A histidine sat in the middle of this site on Commensalibacter GDP-mannose pyrophosphatase, on a strand where several aromatic side chains of a designed nanobody gathered around it. Every structure and binding outcome here was computed rather than measured.

Target sequence: MSKMILKETSTIYKGHSKLELAQMLQQYDDGQEVLLSREVLKARDSVVVLLYRQDTKQLVFTSQWRAPIVFCGDQRPVIEACAGNIDQEDFDSHPQDVLAAANIAVIREVQEETGWHIAKLDYLYALYSCPGISTEKLYYYIACVDKRIQQGGGLRSEGEDIFVLEMSLSEAIEKIKNEEIIDLKTVALIQYLQIHKAVYLE

Starting nanobody: EVQLVESGGGLVQTGGSLRLSCTASGSISSLGFMGWYRQVPGTQYELVAGIYGDGEISYEDSVKGRFTISRDNAKNTLYLQMNSLKPEDTGMYYCAGWQDEKKGYSWGQGTQVTVSS

Here is the predicted structure of the unmutated complex.
Amino acid sequence: MSKMILKETSTIYKGHSKLELAQMLQQYDDGQEVLLSREVLKARDSVVVLLYRQDTKQLVFTSQWRAPIVFCGDQRPVIEACAGNIDQEDFDSHPQDVLAAANIAVIREVQEETGWHIAKLDYLYALYSCPGISTEKLYYYIACVDKRIQQGGGLRSEGEDIFVLEMSLSEAIEKIKNEEIIDLKTVALIQYLQIHKAVYLE
Amino acid sequence: EVQLVESGGGLVQTGGSLRLSCTASGSISSLGFMGWYRQVPGTQYELVAGIYGDGEISYEDSVKGRFTISRDNAKNTLYLQMNSLKPEDTGMYYCAGWQDEKKGYSWGQGTQVTVSS
């Protein structure tokens, strides 16, 4: 199998996102080398969490507009497991521990977006969201929530208008089949929960 | 933003007791939530005990009757009295406080609790 080595980068665009042009050296086992140019979308890592209520066992989702989906002509809010970026302040207590920062970020994001308070947080794994173009890694969680201590809805000052939805696992599965839930990270978590139903929902 | 500092962790034998303290840099009486989380072996993270802004107190099921959360508003300090400790109580314990949507959560650095057989 060939090897790929990063040689240099240059910035194509710097706005809210950063698009890099990366020069990659691909080295084959026979000694041949090829220099490749690749676009790389440099993104912050994020958390994503599927929430279930301790009392009712209902799943808690967000619903919000996503500009890329609207851009494609799909005129509906996207139903998602609660998600958000890992911010610089999430590292304040443990500056070099990404998983500790992710744990803090997910508790903060759930409170901000849904108003629900996490009582139990289970880390699953970290996965690349779109390895063909993006550096973004998502840290995946399942969490039990016990009390809603505020209304949530996100930060209007950051352009967020987030609705909080509840549904059963069976309803969520039906919405996947009907293409009413179309977000990949959300489908992955619903299917994970379906496989491990006895552990979480009993 | 409120700064939180934990103390009182350590090594204790099964059946023993520890008292955790969390001292805040500002008033704790106005917080919407203040409590103790623990990280057990692996990646699991759970609320051990908490006091909500409405005065409700919550305990994780396995610690009920053994742990007692309390606060001293004059000293801006939250306490967790841990009695009848078991090896499964071993973990890193974090103090956390929720102020509001703008300021969010404040977290301490954590204090290790180790319960030996």
């Amino acid at each position: 199998m060939s090897k790929m080595i990063l040689k240099e980068t240059s910035t194509i665009y710097k706005g809210h996102s950063k698009l890099e042009l990366a020069q990659m050296l691909q080295q084959y086992d026979d000694g041949q080398e090829v220099l490749l140019s690749r676009e790389v979308l440099k993104a912050r890592d994020s958390v994503v969490v599927l929430l279930y209520r301790q009392d009712t066992k209902q799943l808690v989702f967000t619903s919000q507009w996503r500009a890329p989906i609207v851009f494609c002509g799909d005129q509906r809010p996207v139903i998602e497991a609660c998600a958000g970026n890992i911010d610089q302040e999430d590292f304040d207590s443990h500056p070099q521990d990404v998983l500790a920062a992710a744990n803090i970020a997910v508790i903060r994001e759930v409170q901000e977006e849904t108003g629900w308070h996490i009582a139990k947080l289970d880390y699953l794994y970290a996965l690349y969201s779109c390895p063909g173009i993006s550096t973004e890694k998502l840290y995946y969680y399942i969490a039990c929530v016990d009390k809603r201590i505020q209304q949530g809805g996100g930060l209007r000052s950051e352009g967020e208008d987030i609705f909080v939805l509840e549904m059963s696992l069976s309803e969520a599965i039906e919405k996947i089949k009907n293409e009413e839930i179309i977000d990949l990270k959300t489908v992955a978590l619903i299917q994970y929960l379906q496989i491990h139903k006895a552990v979480y929902l009993e | 933003e409120v700064q939180l500092v934990e103390s009182g962790g350590g090594l204790v034998q099964t059946g023993g007791s520890l008292r955790l303290s969390c001292t805040a840099s500002g008033s704790i009486s106005s917080l919407g939530f203040m409590g103790w989380y623990r990280q057990v072996p692996g990646t699991q993270y759970e609320l051990v005990a908490g006091i909500y802004g409405d005065g409700e107190i919550s305990y994780e099921d396995s610690v009920k009757g053994r742990f007692t959360i309390s606060r001293d508003n004059a000293k801006n300090t939250l306490y967790l009295q841990m009695n009848s400790l078991k090896p499964e109580d071993t973990g890193m314990y974090y103090c956390a406080g929720w102020q509001d949507e703008k300021k969010g959560y404040s977290w301490g650095q954590g204090t290790q609790v180790t319960v030996s057989s």

Numbering is sequential along each chain, with no antibody scheme. The histidine, target His117, touched binder Phe33, Tyr37, Leu47, Tyr52 and Tyr105. The binder's framework paired backbones with target Ala119 and Leu121, its CDR2 reached target Asp146 and Lys147, and its CDR3 lay against the target helix bearing Ile107 and Gln111. Each mutant was made from the best design so far, called the parent, and compared with it. All swaps were in the binder.

Tyr52Phe was predicted to be favorable for binding. This CDR2 ring gave up hydrogen bonds to target His117 and Asp146 but still rested against His117, Lys147 and Ile149. Perhaps those bonds had not repaid the cost of taking the hydroxyl out of water. The mutant became the parent.

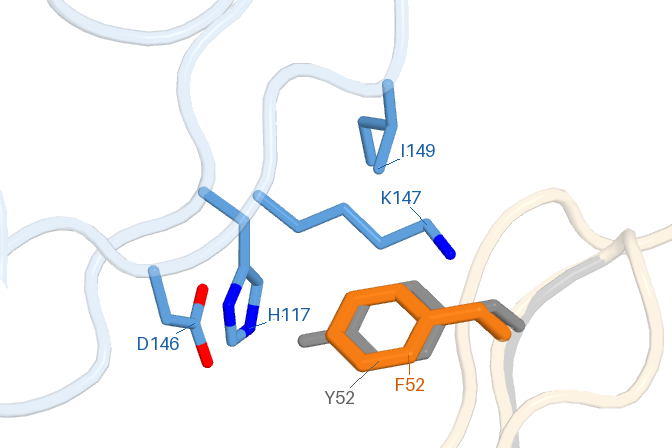
Tyr52Phe beside target His117, Asp146, Lys147 and Ile149, with the old side chain gray, the new one orange and target residues blue. In every panel, a dashed line is a polar contact in that particular model; the discussion ignores those that don't recur across predictions.

The Asp54Glu/Tyr105Ala mutant was expected to bind far less strongly than the parent and could not be placed reliably. Binder Asp54, in CDR2, had formed a salt bridge with target Lys147, while binder Tyr105, in CDR3, had covered target Ile107 and Gln111. Lengthening the acid, removing the ring or both could have been responsible.

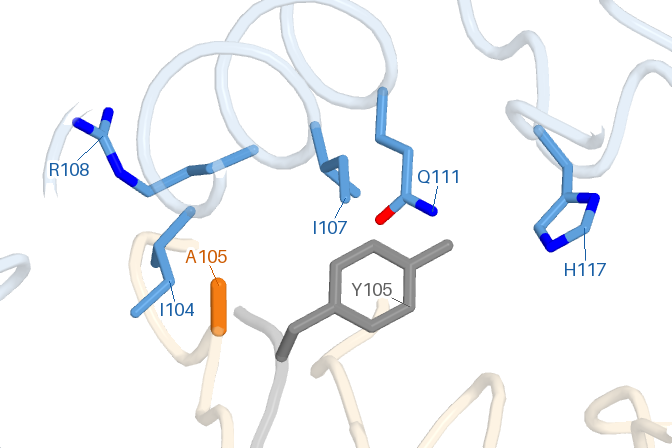
Tyr105Ala with target Ile104, Ile107, Arg108, Gln111 and His117.

Ser58Asp probably impaired binding severely, according to a prediction that left the pose uncertain. The CDR2 serine had only grazed target Asp146, so the likely problem was repulsion between neighboring carboxylates.

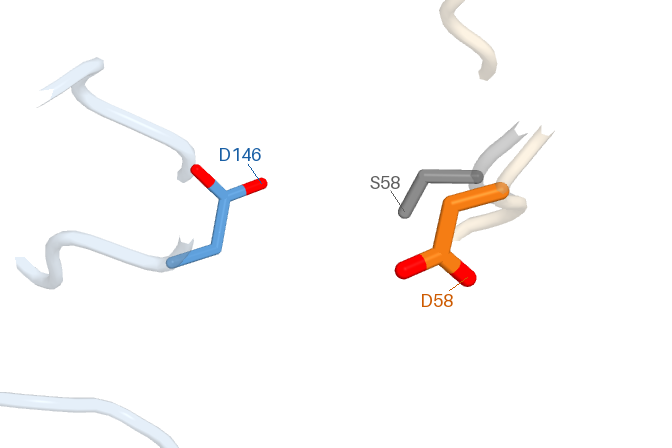
Ser58Asp laid onto the parent's pose, near target Asp146.

Trp98Tyr was neutral for predicted binding and was not kept. The smaller CDR3 ring preserved contact with target Gln111 and a hydrogen bond to Gln150, while its packing moved from Gln150 to Ile149, apparently an even trade.

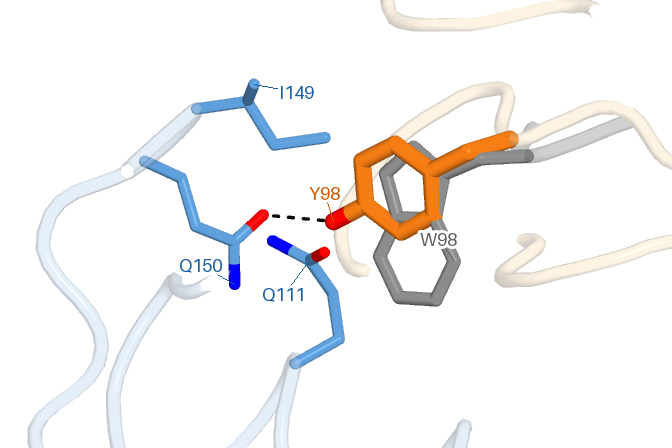
Trp98Tyr with target Gln111, Ile149 and Gln150.

Ser58Arg/Asp100Ile was modelled as binding more strongly than the parent. The arginine formed a salt bridge with target Asp146 and hydrogen-bonded to its backbone, whereas CDR3 position 100 had no consistent contact before or after. Charge pairing would fit the aspartate result at 58, but neither swap was tested alone. Both were carried forward.

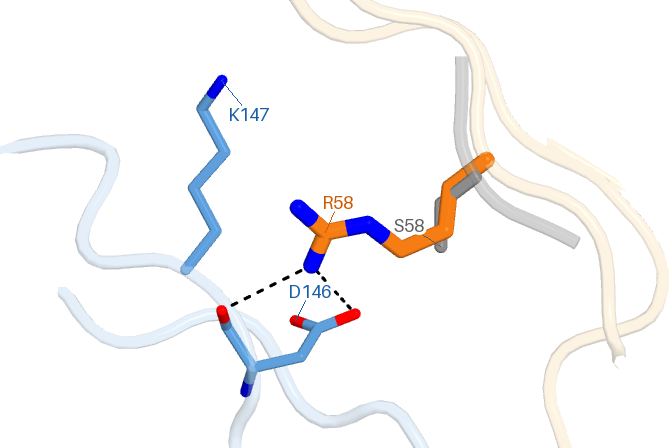
Ser58Arg with target Asp146 and Lys147.

Phe52Leu probably weakened binding a great deal, and no trustworthy complex was predicted. The phenylalanine had spanned target His117, Lys147 and Ile149. Since leucine is also hydrophobic, the broad, flat shape of the ring seemed to matter.

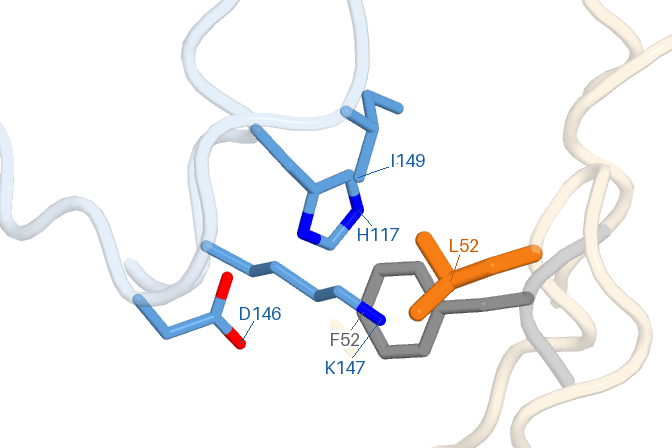
Phe52Leu among target His117, Asp146, Lys147 and Ile149.

Trp98Asn was computed to be about neutral for binding, so the parent stayed. Tryptophan had leaned on target Gln111, Ile149 and Gln150, which asparagine hardly reached. That packing may have contributed less in this parent than its extent suggested.

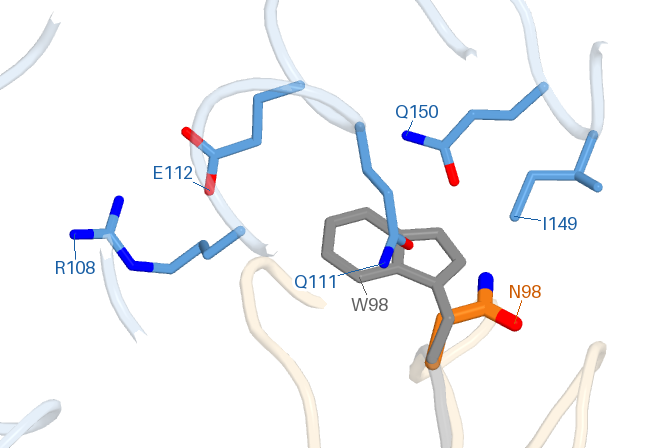
Trp98Asn with target Arg108, Gln111, Glu112, Ile149 and Gln150.

The Glu56Gln mutant was predicted to bind far more weakly than the parent, with no dependable pose. The CDR2 glutamate had made a salt bridge with target Lys147. Glutamine has nearly the same shape, which pointed to the missing charge as the cause.

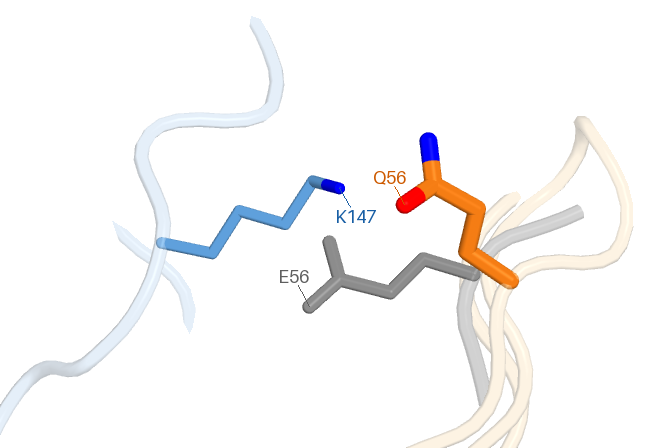
Glu56Gln laid onto the parent's pose, near target Lys147.

Asp54Asn probably impaired binding badly, and its computed placement was unreliable. Binder Asp54 had also paired with target Lys147, and again a neutral amide did not substitute. The lysine seemed to need both acids at once.

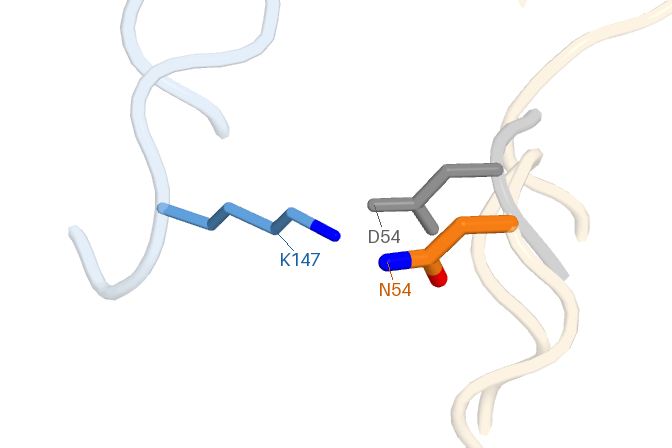
Asp54Asn beside target Lys147.

Phe52Tyr/Arg58Ser was strongly unfavorable for predicted binding and yielded no convincing complex. It restored the hydroxyl near target His117 and removed the arginine that had paired with target Asp146. The loss could not be divided between these reversions, but binder Ile100, still present, did not make up for them.

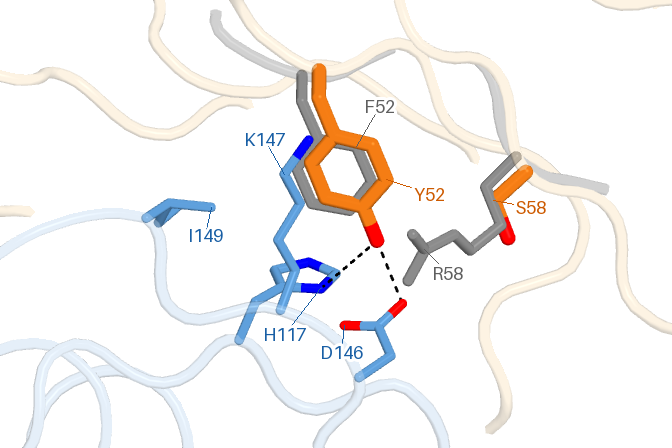
Phe52Tyr/Arg58Ser with target His117, Asp146, Lys147 and Ile149.

The Gly32Asp mutant was expected to bind more strongly than the parent and replaced it. The CDR1 glycine had just brushed target Ile149, and the aspartate found no lasting partner, so direct contacts did not explain the gain. Elsewhere, binder Glu56 and Arg58 settled against target Lys147, and binder Trp98 traded packing against target Ile149 and Gln150 for Ile107. An indirect effect on the loops was possible.

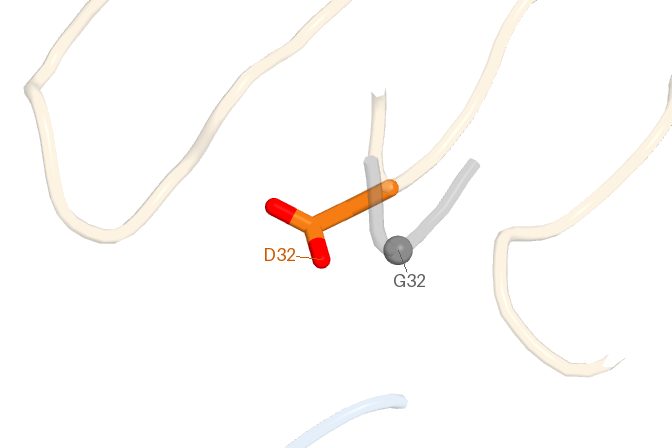
Gly32Asp, with no target residue close enough to draw.

Trp98Tyr, tried on this new parent, probably impaired binding, going by the prediction. Tryptophan now lay against target Ile107 and Gln111 and hydrogen-bonded to the latter. Tyrosine lost that bond and the Ile107 contact, reaching target Ile149 and Gln150 as it had before. The once neutral swap may have become costly because the tryptophan had taken on a different job.

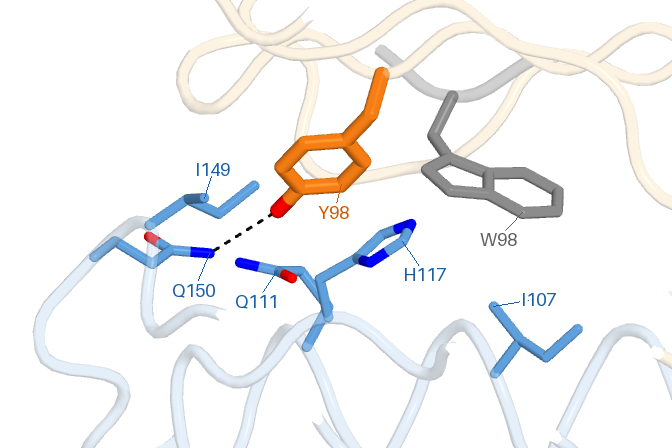
Trp98Tyr with target Ile107, Gln111, His117, Ile149 and Gln150.

Phe33Gln was highly unfavorable for modelled binding. The CDR1 ring had rested on target His117, whereas glutamine hydrogen-bonded to target Gln111 and touched Ile149. The nanobody shifted, and its Tyr37 and Thr43 lost hydrogen bonds to the target backbone at Ile118 and Tyr123. The ring had plausibly helped hold the framework in register.

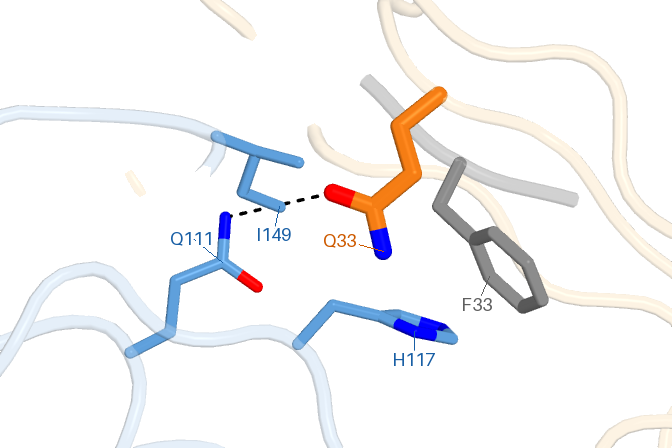
Phe33Gln with target Gln111, His117 and Ile149.

The Glu56Asp mutant was computed to bind about as strongly as the parent and was not adopted. The shorter acid kept both the packing and the salt bridge with target Lys147. Together with Glu56Gln, this suggested that charge mattered more than length here.

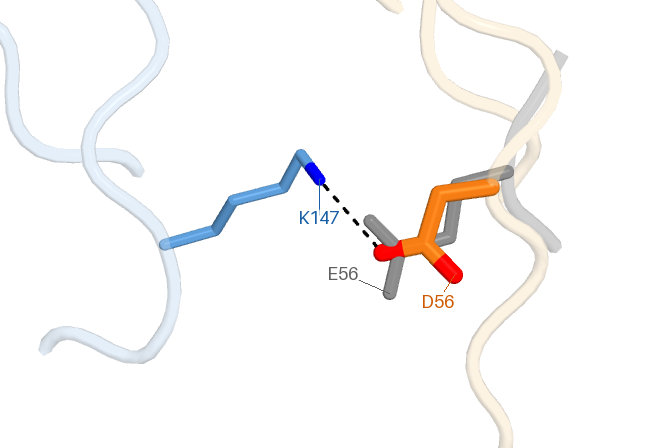
Glu56Asp beside target Lys147.

Asp54Thr/Tyr105Phe probably caused a large loss of binding, as modelled. Threonine scarcely reached target Lys147, and the salt bridge from that position disappeared. Phenylalanine stayed on target Ile107 but exchanged Arg108 for Ile104. Asp54Asn made the lost charge a reasonable suspect, although the swap at 105 could have contributed.

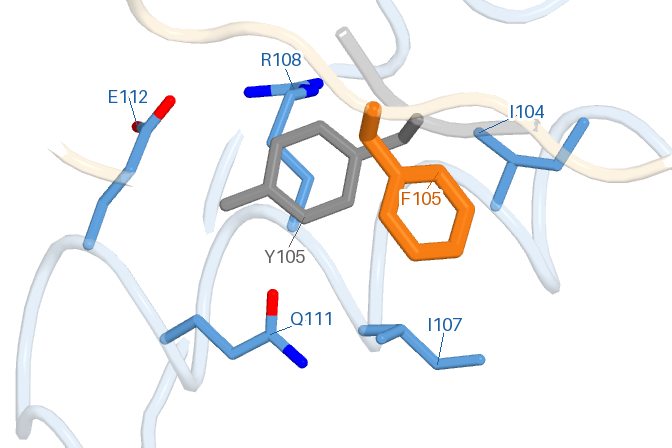
Tyr105Phe with target Ile104, Ile107, Arg108, Gln111 and Glu112.

Phe33Tyr was predicted to be unfavorable for binding. The ring stayed against target His117 and even added a hydrogen bond to it, so the contacts offered no clear explanation. As at binder position 52, burying a hydroxyl may have cost more than its bonding returned.

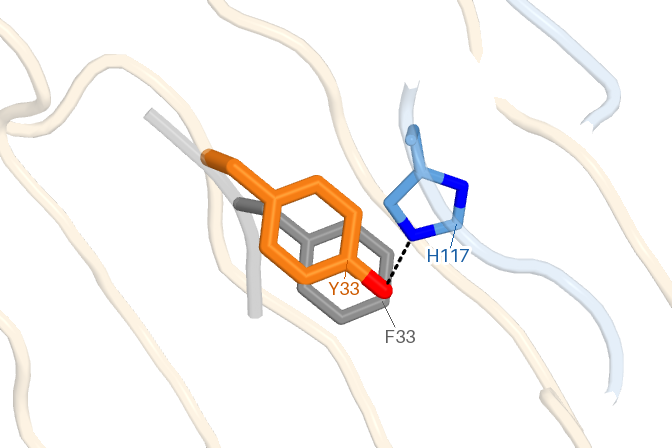
Phe33Tyr beside target His117.

The Asp54Tyr/Arg58Trp mutant was expected to bind far less strongly than the parent, and its position on the target was unresolved. Bulky, uncharged rings replaced side chains that had formed salt bridges with target Lys147 and Asp146. Lost charge pairing and crowding were both plausible causes, with neither swap isolated.

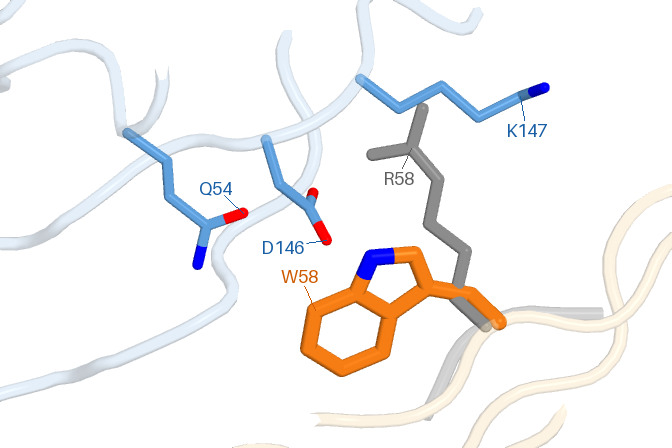
Arg58Trp laid onto the parent's pose, with target Gln54, Asp146 and Lys147.

The best design overall was Gly32Asp/Tyr52Phe/Ser58Arg/Asp100Ile, which had a confidently modelled interface and was predicted to bind far better than the starting nanobody. In this complex, binder Ile100 lay against target Gln111, Ile149 and Gln150.

Final nanobody: EVQLVESGGGLVQTGGSLRLSCTASGSISSLDFMGWYRQVPGTQYELVAGIFGDGEIRYEDSVKGRFTISRDNAKNTLYLQMNSLKPEDTGMYYCAGWQIEKKGYSWGQGTQVTVSS

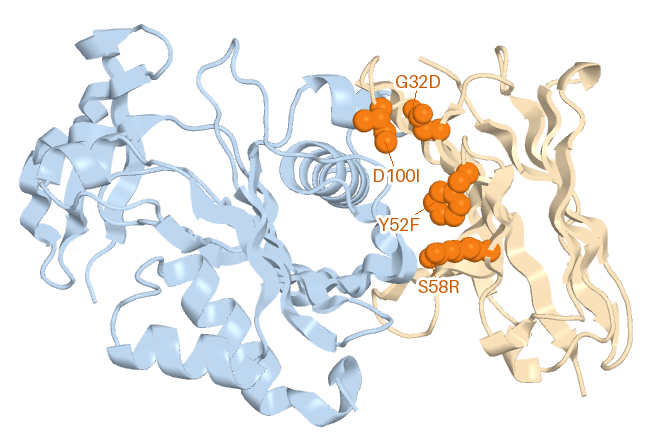
The whole final complex, with the target pale blue, the binder pale orange and side chains that differ from the start as orange spheres.

For this target, the predictions favored plain aromatic rings around His117, supplied by binder Phe33 and Phe52. Beside them they favored matched charges: binder Asp54 and either acid at 56 for target Lys147, and probably Arg58 for target Asp146. Binder Asp32 helped without a steady contact, while the separate value of Ile100 remained unknown.

Along the target helix, the preferred design used binder Trp98, Tyr105 and Trp107, though tolerance at 98 depended on the parent and 105 was never changed alone. Framework residues Tyr37, Thr43, Tyr45 and Leu47 hydrogen-bonded to the target strand's backbone and, like Trp107, were never varied. The predictions argued against neutralizing binder position 54 or 56, placing an acid at 58, and either removing the ring or adding a hydroxyl at 33 or 52.